# Reshaping a minibinder against an ant DUF4806 domain-containing protein

The target was a DUF4806 domain-containing protein from Formicidae.

Target sequence: MWQYTDALQELTTSINNFVANNNVNQVQEETLFLQMFDFPARTEEDLARVEKYLNLEKNFNIAMNELSKIGGNSIYNFIQRALQLLITNDLAATYSWLGRRAKKTFNKLKVADLIIGFTKKSIPNSTNKDCEEAIKKWLRRAKERSNNNKNQVENNNNN

Starting minibinder: QKVYRSKAEYLADLPDRRMAPINFFAREVEEAERRGSSSLPWARHMHRKAIRIFVEDYGRAAA

In silico complex, binder last:
């Protein structure tokens, strides 16, 4: 079993090898954000853990750079795919953009800032308003999407 | 990509950029230990995972 102490020793060795080899041209951009968390976030605790991580500016900027490499040509489809990767329909259904009608407020999340930021980098002519409207639309339909998934699972139970 | 004027400039910047996720979860472990939090196993798991990904990235670059 790989122990926590073994992980720390391996990090030390890796850093020493990197410095000794001075191999800067082979350093690649990080892919940590999407690999590190078990996306999509299913619970408020899952999302709170992601939010705390993104609240550190360096972590946010690394995640932004990683996600901005995903290309796209339609703001809604791009935002739809990104949001489906990050949060479940059931969790999304507990949110609205402004937090009306006893729902939690999505526009205060670092995840919202992240999605808007990388969409604007990937689709340079997009605006904050375009991105916000796409997120709002996606959130409004979260309950419907959740019900459709449950119906599809029930219909496929005999497979 | 950022363009660096010298090798020394690149190496000076590298620890902050590459270590930030690892350092974040090291702090999560410290907080969980201090508080006796039930999140300690999760924080240790995440710290180890961040190290593993870092080591794998350097392993690919070294090969």
């Amino acid at each position: 079993m790989w122990q926590y102490t073994d992980a720390l020793q391996e990090l030390t060795t890796s850093i020493n090898n990197f410095v000794a080899n001075n191999n800067v041209n082979q350093v690649q951009e990080e892919t940590l954000f999407l690999q590190m968390f078990d996306f999509p976030a299913r619970t408020e605790e899952d999302l709170a853990r992601v939010e705390k991580y993104l609240n550190l500016e360096k972590n946010f900027n690394i995640a932004m750079n990683e996600l901005s490499k995903i290309g796209g040509n339609s703001i809604y489809n791009f935002i739809q795919r990104a949001l489906q990767l990050l949060i479940t329909n059931d969790l999304a259904a507990t949110y609205s953009w402004l937090g009306r009608r006893a729902k939690k407020t999505f526009n205060k999340l670092k995840v919202a800032d992240l999605i808007i930021g990388f969409t604007k980098k990937s689709i340079p002519n997009s605006t904050n308003k375009d991105c916000e409207e796409a997120i709002k639309k996606w959130l409004r339909r979260a309950k419907e999407r959740s019900n459709n998934n449950k119906n599809q699972v029930e219909n496929n139970n005999n497979n | 990509q950022k363009v660096y004027r010298s090798k020394a400039e690149y190496l000076a910047d590298l620890p902050d950029r590459r270590m930030a996720p690892i350092n974040f979860f090291a702090r999560e472990v410290e907080e969980a230990e201090r508080r006796g939090s039930s999140s300690l196993p999760w924080a240790r798991h995440m710290h180890r995972k961040a190290i593993r990904i870092f080591v794998e990235d350097y392993g690919r670059a070294a090969a």

All structures and outcomes here were computed from models of the interface, and none was measured.

## Design 1: Pro21Gln and His47Val

This pair ranked far lower than the starting binder. Pro21, in the binder's first helix, had rested against target Leu32, Met36 and Tyr53, while His47, in the second, had packed against and hydrogen-bonded to target Tyr4. Polar glutamine may suit that hydrophobic patch poorly, and valine's side chain cannot hydrogen-bond, but no reliable pose emerged to test either idea.

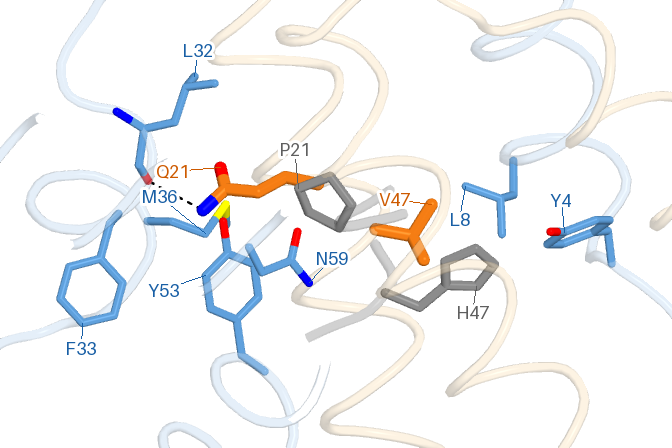
Pro21Gln and His47Val near target Tyr4, Leu32, Met36 and Tyr53, with old side chains gray, new ones orange and target residues blue. Dashes in these pictures mark polar contacts in a single prediction; the text counts only contacts that most of the models share.

## Design 2: Arg17Asn and Arg52Met

Predicted binding was far weaker with these replacements. Binder Arg17 had only grazed target Ile62, and binder Arg52 had lain against target Trp2. Both positive charges went at once, and the uncertain complex left the cause open.

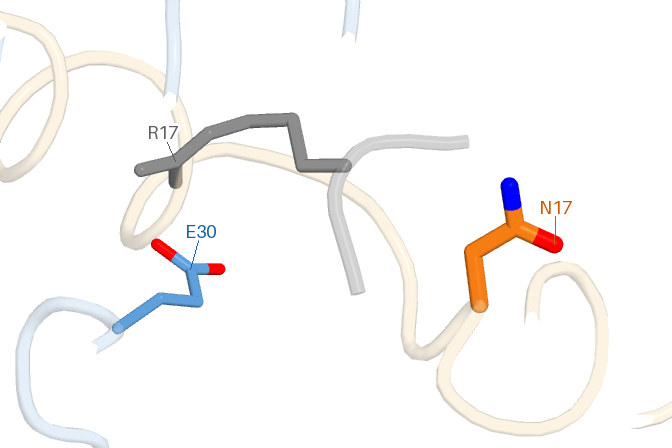
Arg17Asn, overlaid on the earlier pose, near target Glu30.

## Design 3: Pro21Ser and Ile53Leu

The variant ranked far below the start. Serine put a hydroxyl where proline had met the hydrophobic patch, and leucine moved the branch point of a side chain that had touched target Leu32 and Gln35. Either could have spoiled the fit, and the binder could not be placed with confidence.

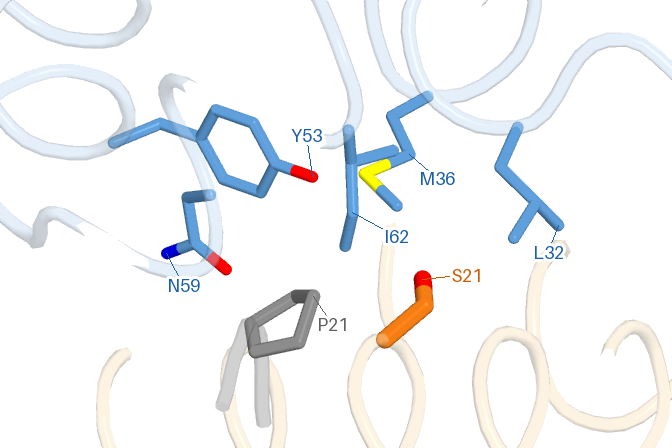
Pro21Ser beside target Leu32, Met36 and Tyr53.

## Design 4: His45Glu

This replacement was predicted to bind more tightly and became the working design. Neither histidine nor glutamate at this second-helix position made steady contact with the target. The pose shifted, and binder His47 lost its packing on target Tyr4, while binder Lys49 lost its hydrogen bond to the target's Gln35 backbone. The contacts do not explain the gain.

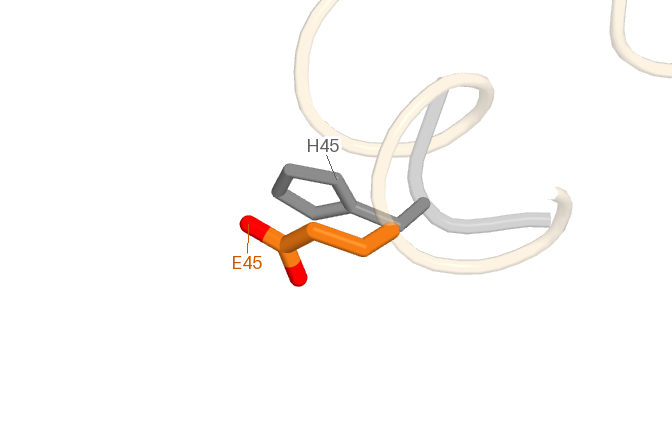
His45Glu, with no target residue near enough to draw.

## Design 5: Leu14Arg and Phe25Trp

Together these ranked far lower than the working design. In the first helix, Leu14 had touched target Val19, and Phe25 had nestled against target Met36, Phe37 and Tyr53. The larger ring may have crowded that site, or the charge may have been unwelcome near valine, but there was no trustworthy pose to inspect.

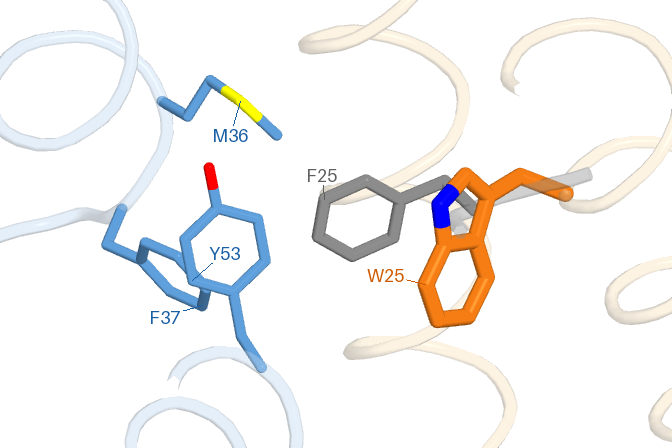
Phe25Trp, overlaid on the earlier pose, among target Met36, Phe37 and Tyr53.

## Design 6: Pro15Thr and Glu56Arg

The pair was predicted to bind far more tightly, and both replacements were carried forward. Binder Glu56 had lacked a steady partner, whereas arginine formed a salt bridge with Glu30 in a target loop and a hydrogen bond to target Gln35. Pro15 had brushed target Asn16, and threonine made no lasting contact.

As the pose shifted, binder Arg17 settled on target Ile62, which binder Pro21 left, and binder Arg18 moved from target Val27 to Leu32. Reversing the charge near an acidic loop is a plausible explanation, although removing a proline from the first helix may also have helped.

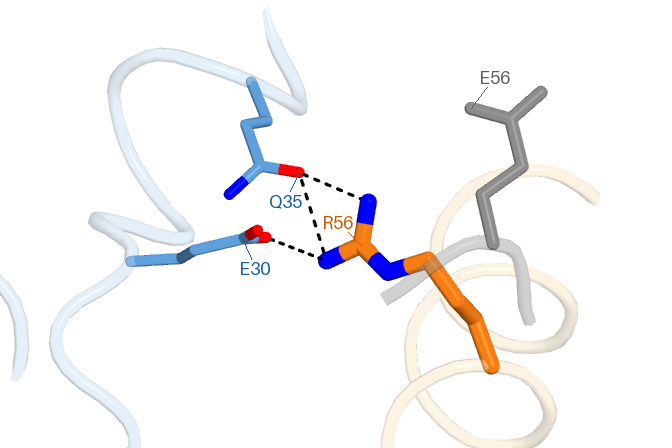
Glu56Arg with target Glu30 and Gln35.

## Design 7: Ala20Ile and Glu31Gln

These first-helix replacements ranked far lower, with no dependable pose. Ala20 had sat against target Lys58, where branched isoleucine may have been too bulky. Glu31 had formed a salt bridge with target Lys52, which neutral glutamine cannot reproduce.

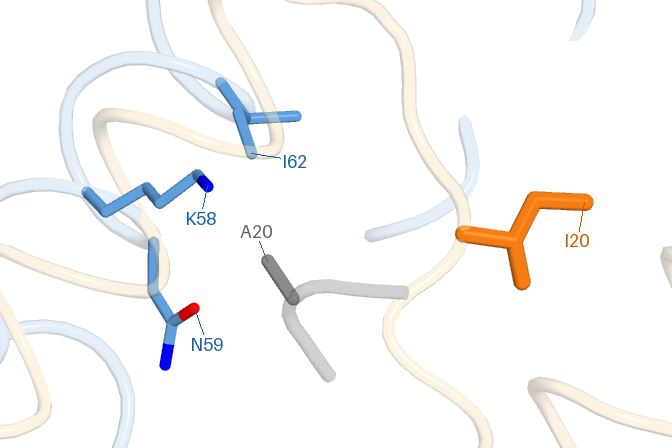
Ala20Ile, overlaid on the earlier pose, near target Lys58, Asn59 and Ile62.

## Design 8: Ala20Ser and Pro21Ala

This combination ranked higher and became the working design. Ser20 kept alanine's contact with target Lys58 and added a hydrogen bond to target Asn59. Ala21 still touched target Tyr53 but gave up proline's contact with Leu32.

In the shifted pose, target Glu29 gained a hydrogen bond from binder Tyr10 and salt bridges from binder Arg17 and Arg18. Small side chains may have let the first helix settle against the acidic loop, though neither replacement was tested alone.

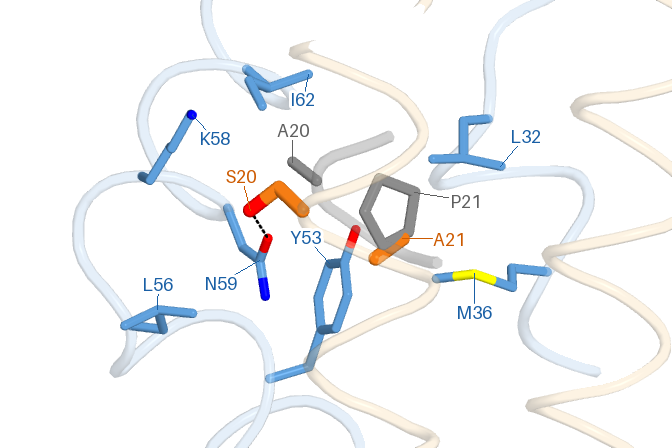
Ala20Ser and Pro21Ala near target Leu32, Tyr53, Lys58 and Asn59.

## Design 9: Glu31Ser and Arg56Lys

Binding was predicted to be far weaker. Serine lost the salt bridge to target Lys52, and lysine, despite its positive charge, held neither target Glu30 nor Gln35. Arginine's reach and broader hydrogen-bonding group may matter there. The pose also shifted, separating binder Tyr10 and Arg18 from target Glu29.

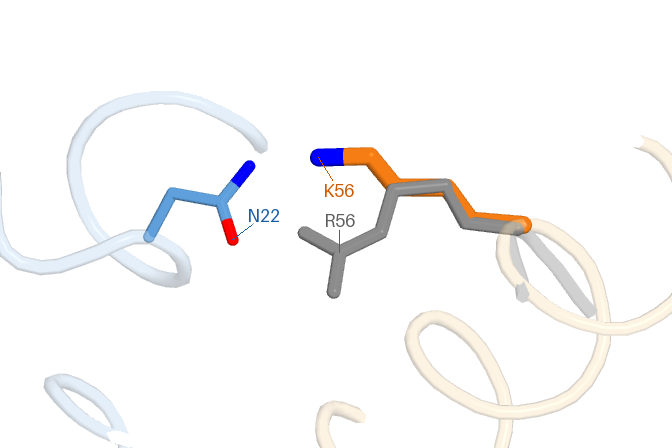
Arg56Lys, with the old binder overlaid on the new pose, near target Asn22.

## Design 10: Ser39Glu and Trp42Gln

The design ranked far lower. Both second-helix positions faced target Arg49: Glu39 turned serine's hydrogen bond into a salt bridge, and Gln42 still lay against it, as tryptophan had. Binder Lys49 regained its bond to the target's Gln35 backbone, but binder Arg18 lost target Glu29. A flat aromatic ring suits arginine well, so its removal may have outweighed the new charge pair.

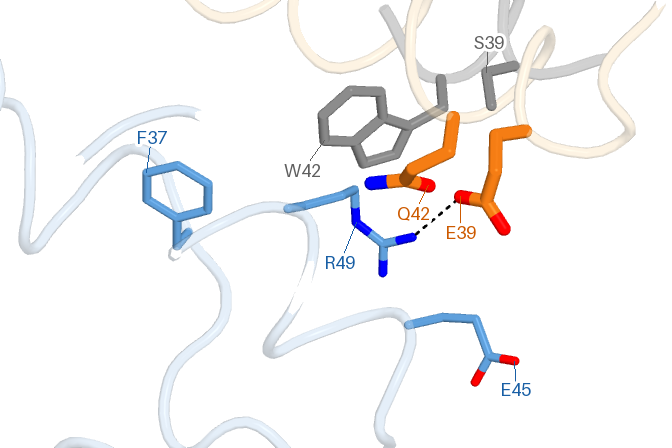
Ser39Glu and Trp42Gln around target Phe37, Glu45 and Arg49.

## Design 11: Ile53Ser

On its own, this replacement was predicted to bind far more weakly, and the complex became uncertain. Binder Ile53 had packed against target Leu32. Small, polar serine probably left that hydrophobic contact unfilled.

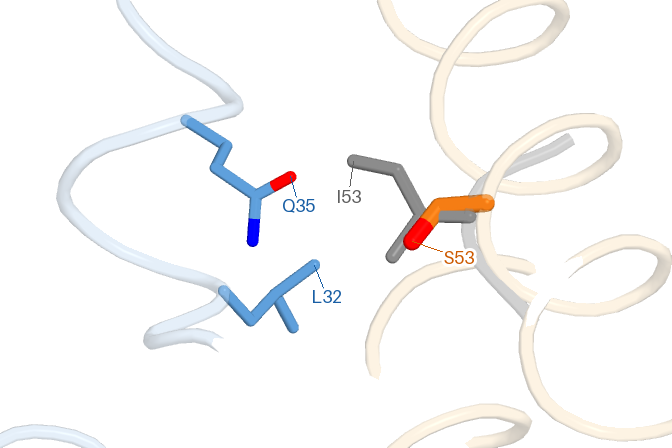
Ile53Ser, overlaid on the earlier pose, beside target Leu32 and Gln35.

## Design 12: Arg17Met and Glu31Arg

These replacements ranked lower than the working design. Met17 retained the contact with target Ile62 but lost the salt bridge to Glu29, and Arg31 put a positive charge beside target Lys52, probably trading attraction for repulsion. The shifted binder added packing on target Leu32 and Met36, but its Tyr10 and Arg18 let go of Glu29, and Arg18 also lost target Glu66.

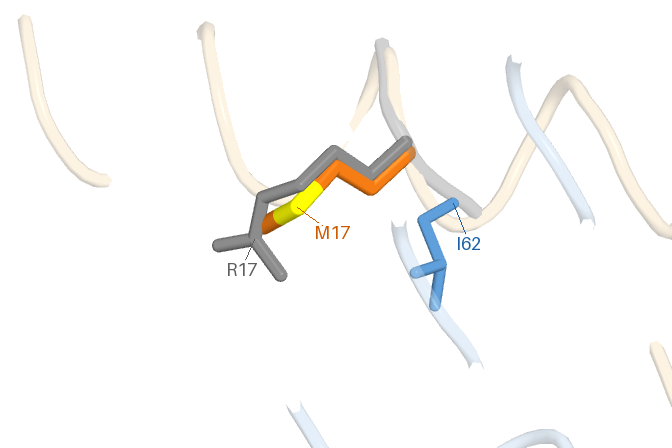
Arg17Met, with the old binder overlaid on the new pose, beside target Ile62.

## Design 13: Trp42Tyr and Lys49Trp

A far lower ranking followed, along with a different pose. Binder Lys49 had packed on target Met36 and hydrogen-bonded to its backbone, whereas tryptophan lay against target Phe37 and Arg49. Tyr42 left tryptophan's place on target Arg49 to touch Lys52 and bond to the Tyr53 backbone. The new contacts apparently did not make up for the old arrangement.

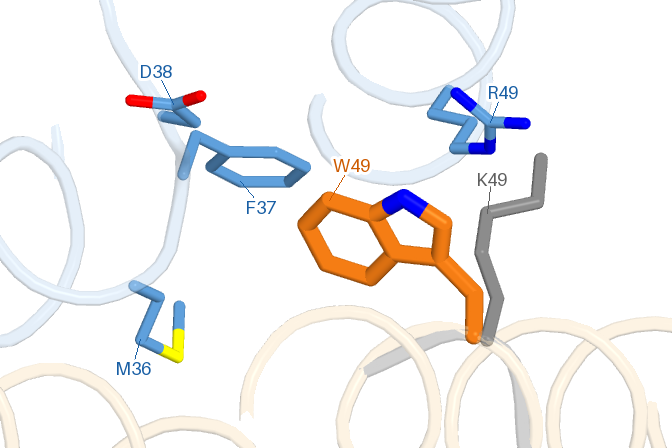
Lys49Trp, with the old binder overlaid on the new pose, near target Met36, Phe37, Asp38 and Arg49.

## Design 14: Phe24Ile

This single change ranked far lower and gave no credible pose. The binder's Phe24 ring had lain against target Lys52 and Tyr53. Isoleucine is also hydrophobic, so the result suggests that the site needed the ring's size or flatness.

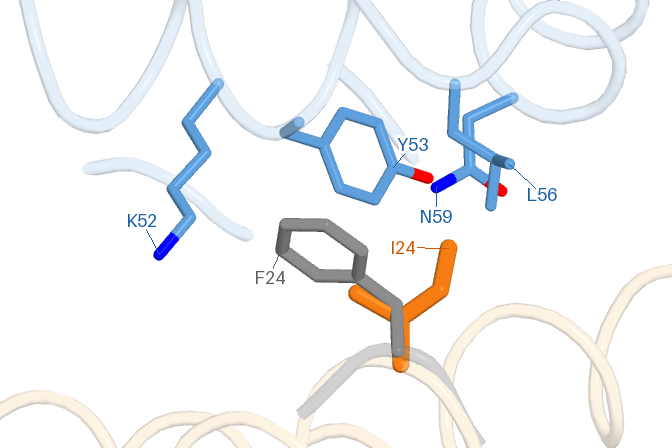
Phe24Ile, overlaid on the earlier pose, next to target Lys52 and Tyr53.

## Design 15: Lys7Gln and Ala21Met

The pair was predicted to bind far more weakly. Binder position 7 had no steady contact before or after, while Met21 reached beyond target Tyr53 to Leu32 and Met36. Although the shifted pose added contacts with target Leu56 and Gln35, binder Phe25 lost target Tyr53, binder Met46 lost target Phe37, and binder Arg18 lost target Glu29. The longer side chain may have displaced its neighbors.

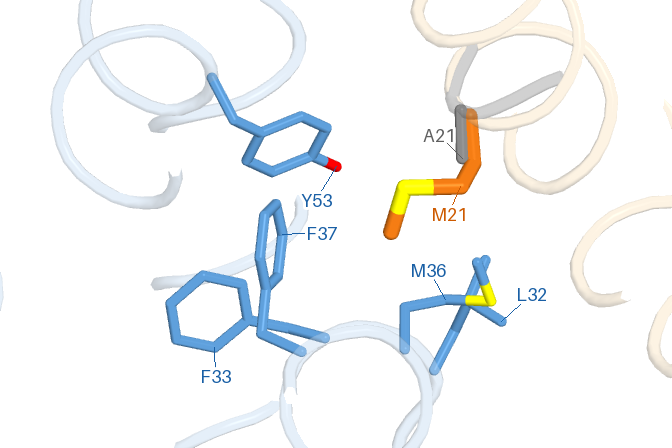
Ala21Met, with the old binder overlaid on the new pose, among target Leu32, Met36, Phe37 and Tyr53.

## Design 16: Leu14Trp and Asp16Ala

This variant ranked far below the working design. Leu14 had skimmed target Glu29, and tryptophan added only a glancing touch on Val27. Alanine removed Asp16's salt bridge to target Lys58. The binder shifted, gaining packing on target Leu32 and Tyr4, while its Arg18 lost target Glu29 and Glu66 and its Ser20 slipped off Lys58. The lost charge pairs probably outweighed the added packing.

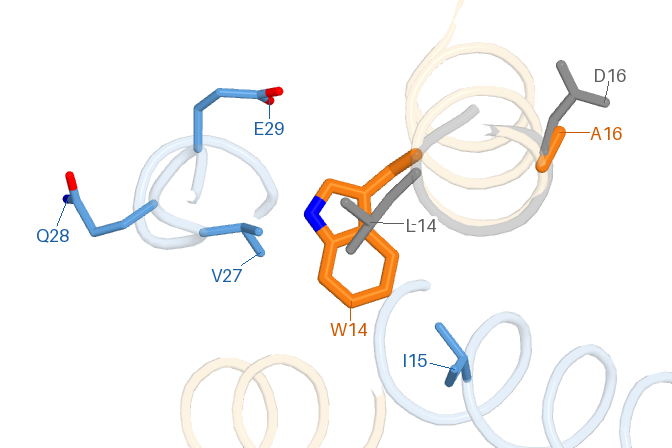
Leu14Trp and Asp16Ala, with the old binder overlaid on the new pose, near target Val27, Gln28 and Glu29.

## What this target wants from a binder

Design 8 was the best overall, carrying Pro15Thr, Ala20Ser, Pro21Ala, His45Glu and Glu56Arg. It ranked far higher than the start, with a confidently predicted interface.

Final sequence: QKVYRSKAEYLADLTDRRMSAINFFAREVEEAERRGSSSLPWAREMHRKAIRIFVRDYGRAAA

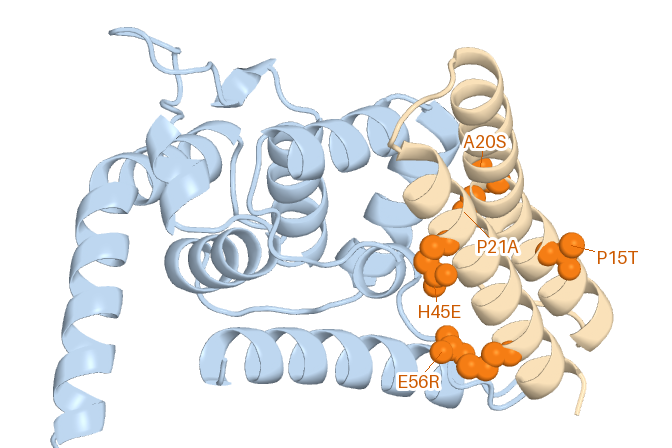
The final complex, with the target pale blue, the binder pale orange and side chains that differ from the start as orange spheres.

The predictions favor hydrophobic cover for target Leu32, Met36, Phe37 and Tyr53, supplied by binder Phe24, Phe25, Met46 and Ile53. The ring at 24 and the nonpolar side chain at 53 have the clearest support, since each was replaced alone. Nearby, the models favor small residues, serine at binder position 20 and alanine at 21.

Around that core they favor complementary charge: binder Arg17, Arg18, Arg56 and Arg60 toward target Glu29, Glu30 and Glu66, and binder Asp16, Glu28 and Glu31 toward target Lys58 and Lys52. Binder Trp42 on target Arg49 and binder Lys49 on target Met36 also appear worth keeping, as does Glu45, though its benefit was unexplained.

With the caution that most replacements came in pairs, the predictions argue against bulk at binder positions 20 and 21, loss of the acid at 31, and new contacts that come at the expense of the salt bridges to target Glu29.